Client: The target is a putative quinol monooxygenase from Synechococcaceae: MKRLDSCISVYPAFQIKPGREQDIRALLRVIIERAENEPGTEIFSMAYLEDKLFLRESYTDIEGFKAHLQSVGDIIGDFFSMLVLEDLYVIAPASAIDEMNALMKSMNMQAGLYALEGGFAR

The starting nanobody is: QVKLEESGGGLVQAGGSLRLSCAASGRTSGILVTGWFRQTPGKERELVAAINVVLDKTHYADSVKGRFTISRDNAKSTVYLQMNSLKPEDTAVYYCAAGYSVDNFVYWGPGTQVTVSS

Predicted structure:
């Protein structure tokens, strides 16, 4: 049985600034705890490679993504201050691409935005 | 590096209005807060107004509430300060600043003079 994929997915890749690795890990523990309590957040995963950080985030829709930003908005600035954003990819339903593009621009983010063509989730 | 450039300063009569603009360029990724500070000679810079794009919140100093409005145009990476009902006490150099939070302004413009005559 298949369920169509309709999520907003966000994949940022960061370089952690020297000496900030433990601070980032501590802050991410707070972020993931909040994200776990957000009804519109489907996936929030962090992965490390030496001093690099990769996040895999999925949200039920753009309102779920916006709610996540509000949920962590008081600390997300501190998070960004300890990182350098190297790459950002976004997958979104075609109907959400324009609004996601506007949102990324409002945050001064250059993103590769890809319209969701299809897929499933179990 | 982020570069900030202010414009719109000048001389105005008390009770008048001015609109300051702050244009941002360069590597602005992750800059979530833009604000305006002002400074008179011999005093510390004081925060006048700030806008947080993630929280969609604005902050104002008590001395300017109801008279000043901060706003943004994300398409142009520009933040505005509309200053109405200006008083001689508003005379100062106004600085645009940008950063990651209201407690972490990292980038500063060169400043623009606002002079309010009685």
């Amino acid at each position: 049985m298949k369920r169509l994929d309709s999520c907003i997915s966000v994949y940022p890749a960061f370089q952690i600034k020297p000496g900030r690795e433990q601070d980032i890990r501590a802050l991410l523990r707070v972020i993931i705890e909040r994200a776990e309590n957000e009804p519109g957040t489907e996936i929030f995963s962090m992965a490390y490679l030496e001093d690099k950080l990769f996040l895999r985030e999925s949200y039920t829709d753009i309102e779920g993504f916006k709610a996540h930003l509000q949920s962590v908005g008081d600390i997300i600035g501190d998070f960004f201050s300890m990182l350098v954003l190297e790459d950002l990819y976004v997958i979104a339903p075609a109907s959400a691409i324009d609004e996601m593009n506007a949102l990324m621009k409002s945050m001064n983010m250059q993103a590769g935005l890809y319209a969701l063509e299809g897929g499933f989730a179990r | 590096q982020v570069k900030l450039e202010e414009s719109g300063g000048g001389l105005v009569q008390a009770g008048g209005s001015l609109r300051l603009s702050c244009a941002a360029s360069g590597r602005t990724s992750g800059i979530l807060v833009t604000g305006w500070f002002r400074q008179t000679p011999g005093k510390e810079r004081e925060l006048v107004a700030a806008i947080n794009v993630v929280l969609d919140k604005t902050h104002y100093a008590d001395s300017v509430k109801g008279r000043f409005t901060i706003s943004r145009d994300n398409a142009k990476s520009t933040v505005y300060l509309q200053m109405n009902s200006l008083k001689p006490e508003d005379t100062a150099v106004y600085y645009c600043a940008a950063g990651y939070s209201v407690d972490n302004f990292v980038y500063w413009g060169p400043g623009t003079q606002v002079t309010v005559s009685s």

How does it sit?

Consultant: All structures and binding effects here are computed predictions, not laboratory measurements. Numbering runs sequentially along each chain. In the binder's CDR1, Leu32 rests against target Ile76, Phe80 and Met107, and Ile31 makes a backbone hydrogen bond to target Asn108. CDR2 lies near target Leu69, Gln70 and Gly73, while Tyr100 of CDR3 covers helical target residues Gly77, Phe80 and Ser81.

Client: The first mutant combines S29E and V53F. Binder Ser29 contacts target Leu85, and Val53 grazes target Ser106. True or false: the pair would favor binding.

Consultant: True, as predicted, and this becomes the working design. Both new side chains only skim the target, but binder Gly30 gains a backbone hydrogen bond with target Met107, and Leu55 reaches target Gln70. The loops may settle better, though neither mutation can be credited alone.

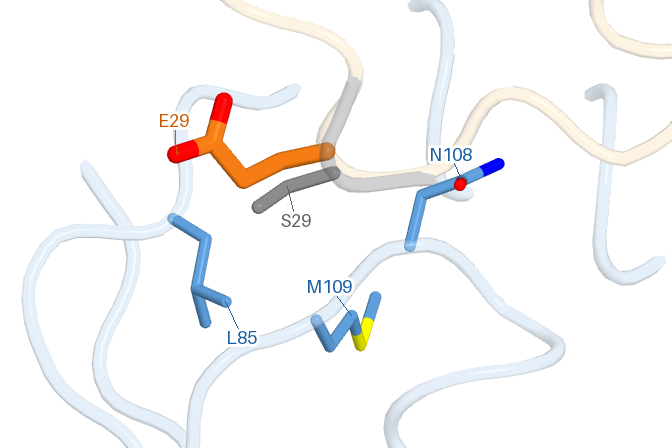
S29E beside target Leu85, Asn108 and Met109, with the old side chain gray, the new one orange and target residues blue. The close-ups each come from a single predicted structure, whose polar contacts are dashed; the text counts only contacts that most of the models share.

Client: Binder Thr28 meets target Asn108, and Leu55 meets target Gln70 and Gly73. True or false: T28A with L55G changes binding very little.

Consultant: False; predicted binding deteriorates sharply, and no reliable pose emerges. Trimming both side chains probably removes support from both loops.

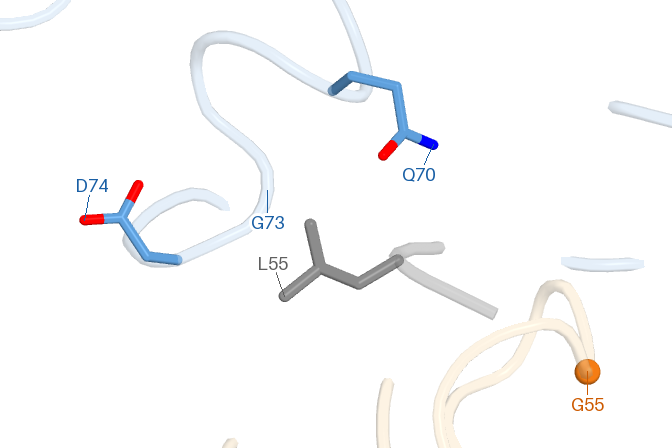
L55G laid onto the earlier pose, near target Gln70, Gly73 and Asp74.

Client: Binder Glu29 brushes target Met107 and Asn108, while Asp56 has no lasting contact. Which way does E29Y with D56S shift affinity?

Consultant: Downward, in the prediction. Tyr29 contacts target Phe80, Val84, Leu85 and Met109, Ser56 stays clear, and binder Gly30 loses its backbone bond. The ring may displace the loop, although D56S could also contribute.

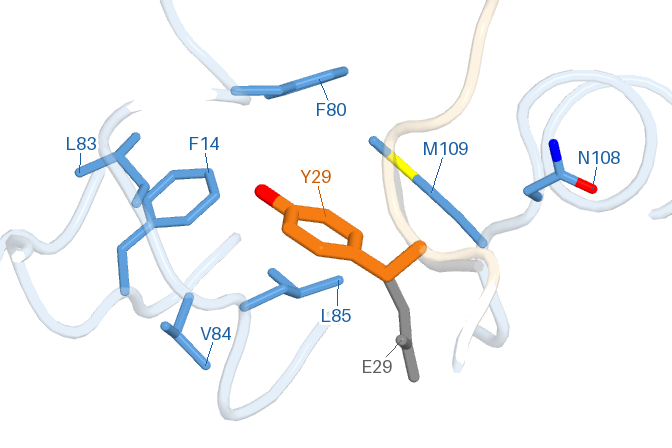
E29Y among target Phe80, Val84, Leu85 and Met109.

Client: Binder Leu32 sits against target Ile76, Phe80 and Met107. Does L32F strengthen or weaken the complex?

Consultant: It strengthens the modelled complex and joins the working design. Phe32 keeps those partners and adds target Gly77 and Met109. The larger ring probably fills this hydrophobic patch better, outweighing the loss of binder Gly30's backbone bond.

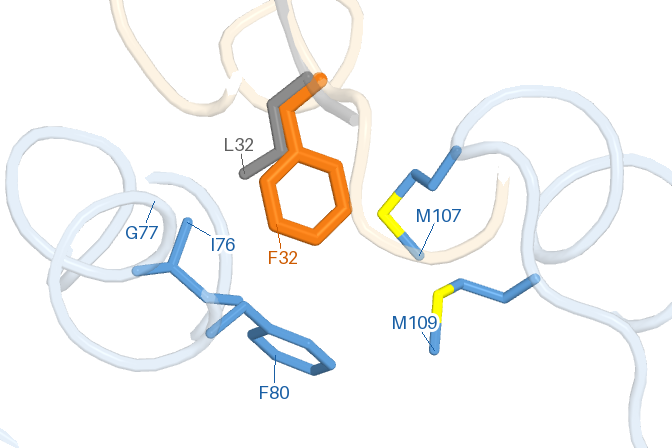
L32F with target Ile76, Gly77, Phe80, Met107 and Met109.

Client: F32S replaces that ring in the same patch. Is this mutant a stronger binder?

Consultant: No, it is predicted to be far weaker. Ser32 merely grazes target Gly77, while binder Val54 loses target Met107 and Tyr100 loses target Phe80. A small polar group presumably leaves the patch unfilled and loosens neighboring contacts.

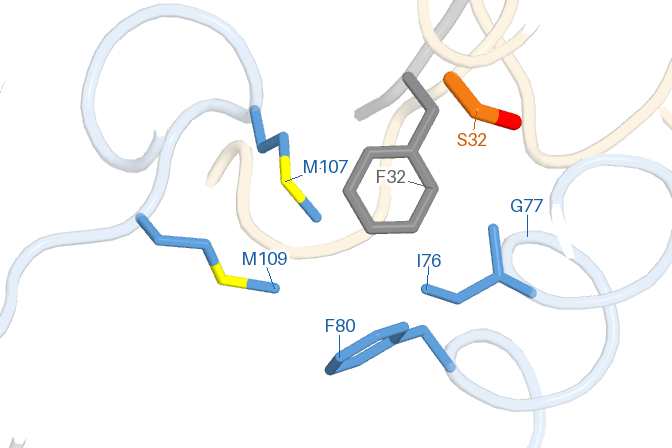
F32S with target Ile76, Gly77, Phe80, Met107 and Met109.

Client: Binder Leu55 lies against target Gln70 and Gly73, and Asn104 skims target Ser81. L55Y with N104L would impair recognition. True?

Consultant: True, predicted recognition suffers badly, with no dependable placement. Tyrosine may be too bulky so near the target's backbone, but its effect cannot be separated from that of N104L.

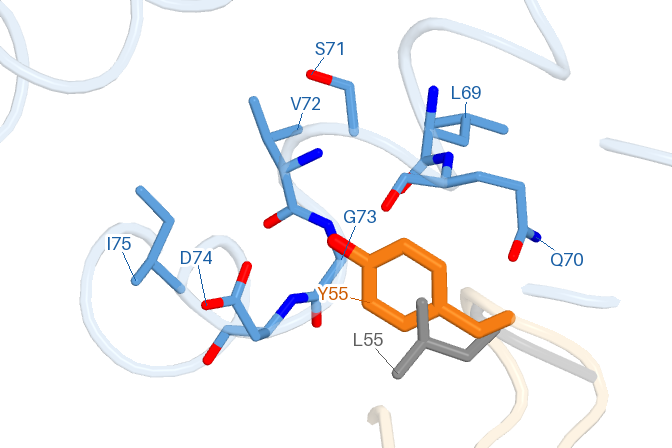
L55Y overlaid on the earlier pose, along target Leu69 through Ile75.

Client: Binder Glu29 brushes target Asn108, and Phe32 occupies the hydrophobic patch. True or false: E29F with F32R would favor binding.

Consultant: False; the pair is expected to disfavor it greatly, and no convincing pose remains. Burying arginine's charge among nonpolar side chains is a plausible cause, though E29F may share the blame.

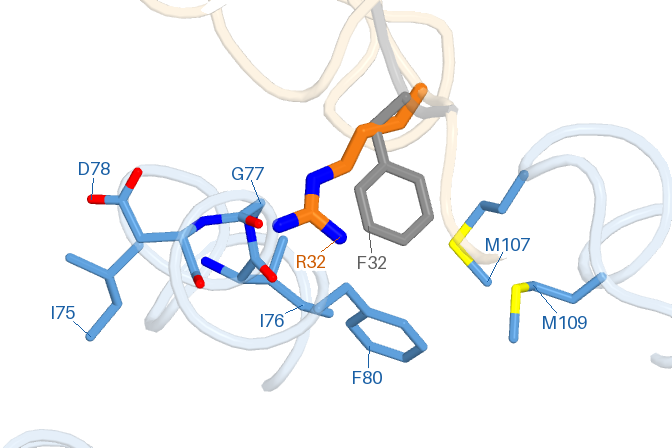
F32R overlaid on the earlier pose, near target Ile76, Phe80, Met107 and Met109.

Client: F32E with Y100I changes that same phenylalanine and the tyrosine covering target Gly77, Phe80 and Ser81. True or false: binding changes very little.

Consultant: False; computed binding deteriorates severely, again without a trustworthy pose. Both rings flanking target Phe80 disappear together, and glutamate is probably costly to bury there.

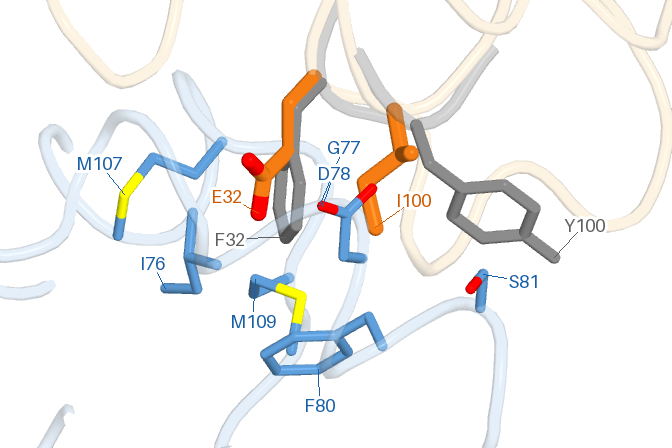
Y100I and F32E overlaid on the earlier pose, around target Gly77, Phe80, Ser81 and Met107.

Client: Binder Gly30 lightly touches target Phe80, Asn108 and Met109, and Asn52 grazes target Gly73. Where does G30S with N52S move affinity?

Consultant: Downward; predicted affinity drops. Ser30 hydrogen-bonds to the backbone of target Phe80, and Ser52 still grazes Gly73. However, binder Thr28 and Ile31 lose their hold on target Asn108, and Val54 loses its bond to target Gln70. The loops may be rearranging unfavorably.

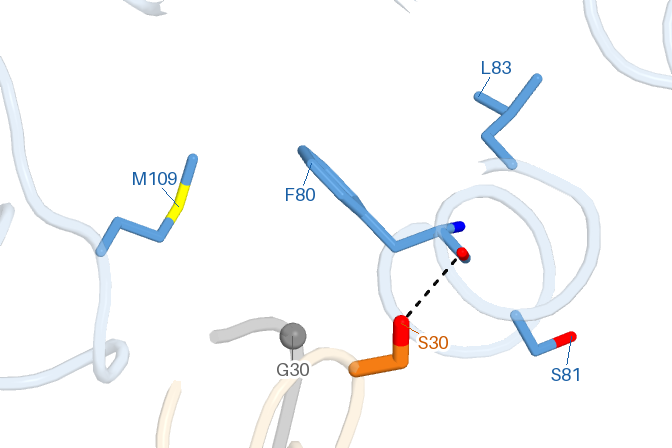
G30S near target Phe80, Ser81, Leu83 and Met109.

Client: Binder Phe53 only skims target Ser106, Met107 and Asn108. Does F53G strengthen or weaken the complex?

Consultant: It weakens the predicted complex. Gly53 retains just a faint touch on target Ser106, although binder Arg27 and Glu29 gain contacts with target Leu85. Glycine may leave CDR2 too flexible.

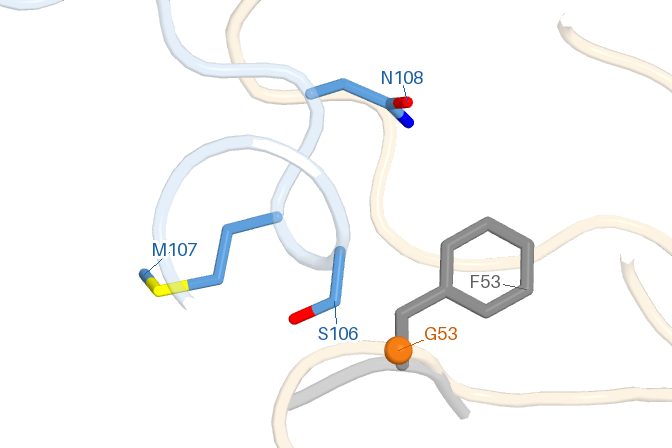
F53G beside target Ser106, Met107 and Asn108.

Client: F53W enlarges that same lightly touching ring. Is this a stronger binder?

Consultant: No, it is modelled as weaker. Trp53 skims the same residues, but binder Ile31 loses its bond to target Asn108, and Val54 loses target Ile76 and Met107. Phenylalanine may be large enough to support the loop without disturbing its neighbors.

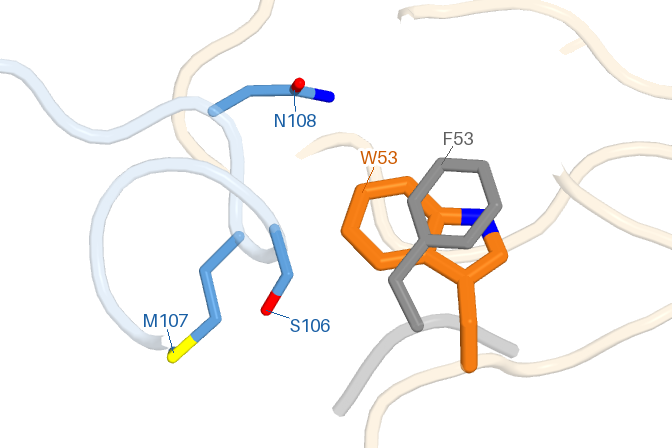
F53W beside target Ser106, Met107 and Asn108.

Client: Binder Val54 nestles against target Leu69, Ile76 and Met107, with a backbone bond to Gln70. V54N would impair recognition. True?

Consultant: True, and the predicted loss is large. Asn54 hydrogen-bonds to the backbone of target Gly73 but gives up valine's contacts. That bond apparently cannot replace nonpolar packing.

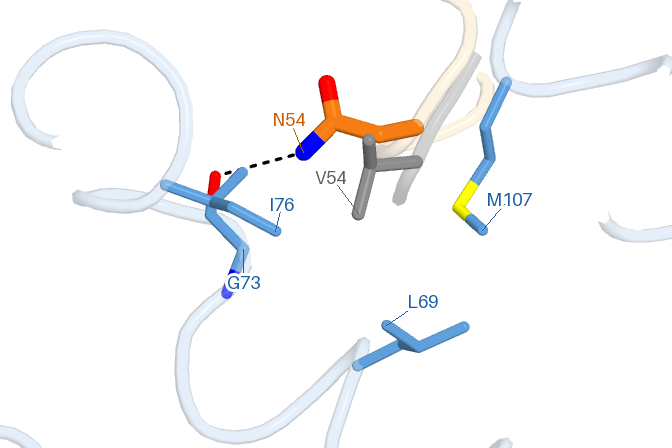
V54N with target Leu69, Gly73, Ile76 and Met107.

Client: Binder Leu55 contacts target Gln70 and Gly73, while binder Val106 has no persistent contact. True or false: N55 and L106, from L55N with V106L, would favor binding.

Consultant: True; predicted binding improves, and both enter the working design. Asn55 keeps those contacts and adds a backbone bond to target Gln70, as binder Val54 loses its own. Binder Thr28 and Gly30 gain hydrogen bonds to target Asn108, and Asn52 gains one to target Gly73. Leu106 stays clear. A compact amide may suit this polar edge, though neither mutation is tested alone.

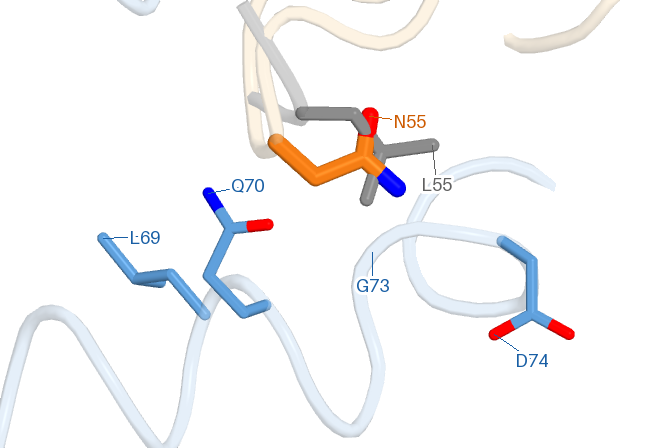
L55N near target Leu69, Gln70, Gly73 and Asp74.

Client: Binder Glu29 now brushes target Leu85, Asn108, Met109 and Gln110. True or false: E29N changes binding very little.

Consultant: True, by prediction, so Glu29 stays. Asn29 settles against target Leu85 and Met109 and bonds to the backbone of Gln110, but binder Thr28 and Gly30 lose their bonds to target Asn108. Gains and losses seem to cancel.

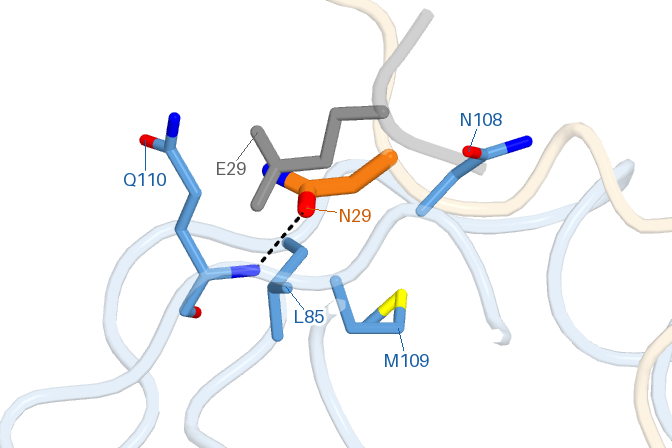
E29N with target Leu85, Asn108, Met109 and Gln110.

Client: Binder Tyr100 covers target Gly77, Phe80 and Ser81. Which way does Y100W shift affinity?

Consultant: Neither way; expected affinity is about unchanged, and Tyr100 stays. Tryptophan covers the same residues, suggesting that either aromatic face serves on this helix.

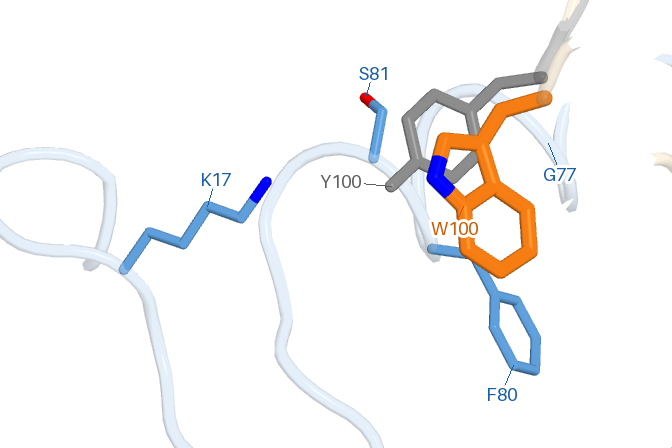
Y100W near target Lys17, Gly77, Phe80 and Ser81.

Client: Binder Gly30 and Ile31 both make backbone bonds to target Asn108. Does G30R with I31L strengthen or weaken the complex?

Consultant: It weakens the computed complex. Both bonds survive, and Arg30 adds contacts with target Phe80, Leu85 and Met109. Yet binder Tyr100 loses target Phe80, and Thr28 loses its packing against target Asn108. Arginine may crowd its neighbors, with the role of I31L unresolved.

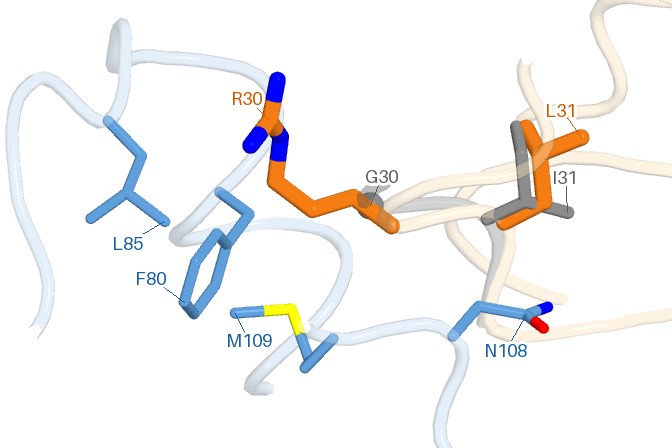
G30R and I31L with target Phe80, Leu85, Asn108 and Met109.

Client: Binder Asn55 holds target Gln70 and Gly73, and Tyr100 spans target Gly77, Phe80 and Ser81. Is the mutant with N55Q and Y100N stronger?

Consultant: No, it is predicted to bind more weakly. Gln55 keeps its contacts and adds a bond to target Gln70's backbone, but Asn100 reaches only target Gly77. Losing the aromatic cover is the likelier cause, though the pairing leaves that open.

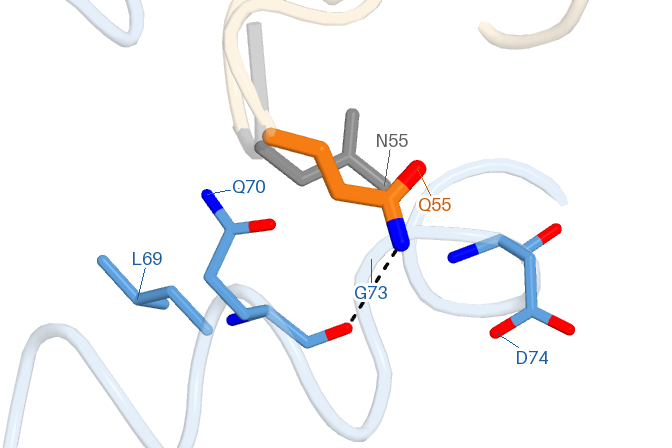
N55Q near target Leu69, Gln70, Gly73 and Asp74.

Client: Which design comes out best overall?

Consultant: The one carrying S29E, L32F, V53F, L55N and V106L. It is predicted to bind far better than the start, with a confidently modelled interface: QVKLEESGGGLVQAGGSLRLSCAASGRTEGIFVTGWFRQTPGKERELVAAINFVNDKTHYADSVKGRFTISRDNAKSTVYLQMNSLKPEDTAVYYCAAGYSVDNFLYWGPGTQVTVSS

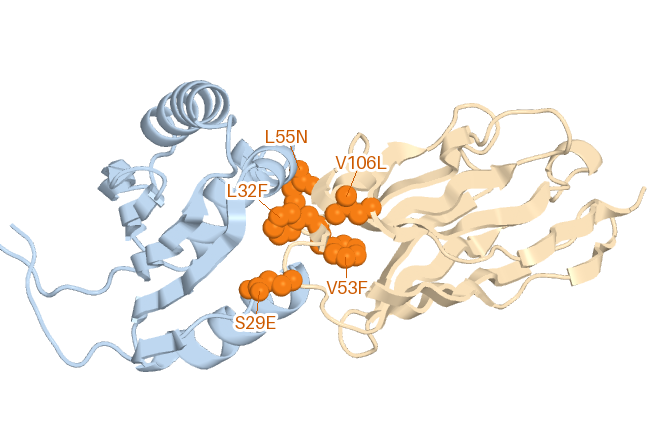
The final complex, target pale blue and binder pale orange, with side chains that differ from the start as orange spheres.

Client: What does this target want from a binder?

Consultant: The predictions favor a nonpolar center: binder Phe32 against target Gly77, Phe80 and Met109, Val54 against target Leu69, Ile76 and Met107, and tyrosine or tryptophan at binder position 100 across the helix. Around it, they favor hydrogen bonds from binder Thr28, Gly30 and Ile31 to target Asn108, from Asn52 and Asn55 to target Gly73 and Gln70, and from Ser101 to target Asp78. Binder position 53 prefers phenylalanine to glycine or tryptophan, while 29 accepts glutamate or asparagine.

They disfavor small polar replacements at binder positions 32 and 54. Paired mutations also caution, less conclusively, against charge at 32, aromatics at 29, replacing Gly30, glycine or tyrosine at 55, and removing the ring at 100. Extra contacts at the rim are no guarantee of better predicted binding.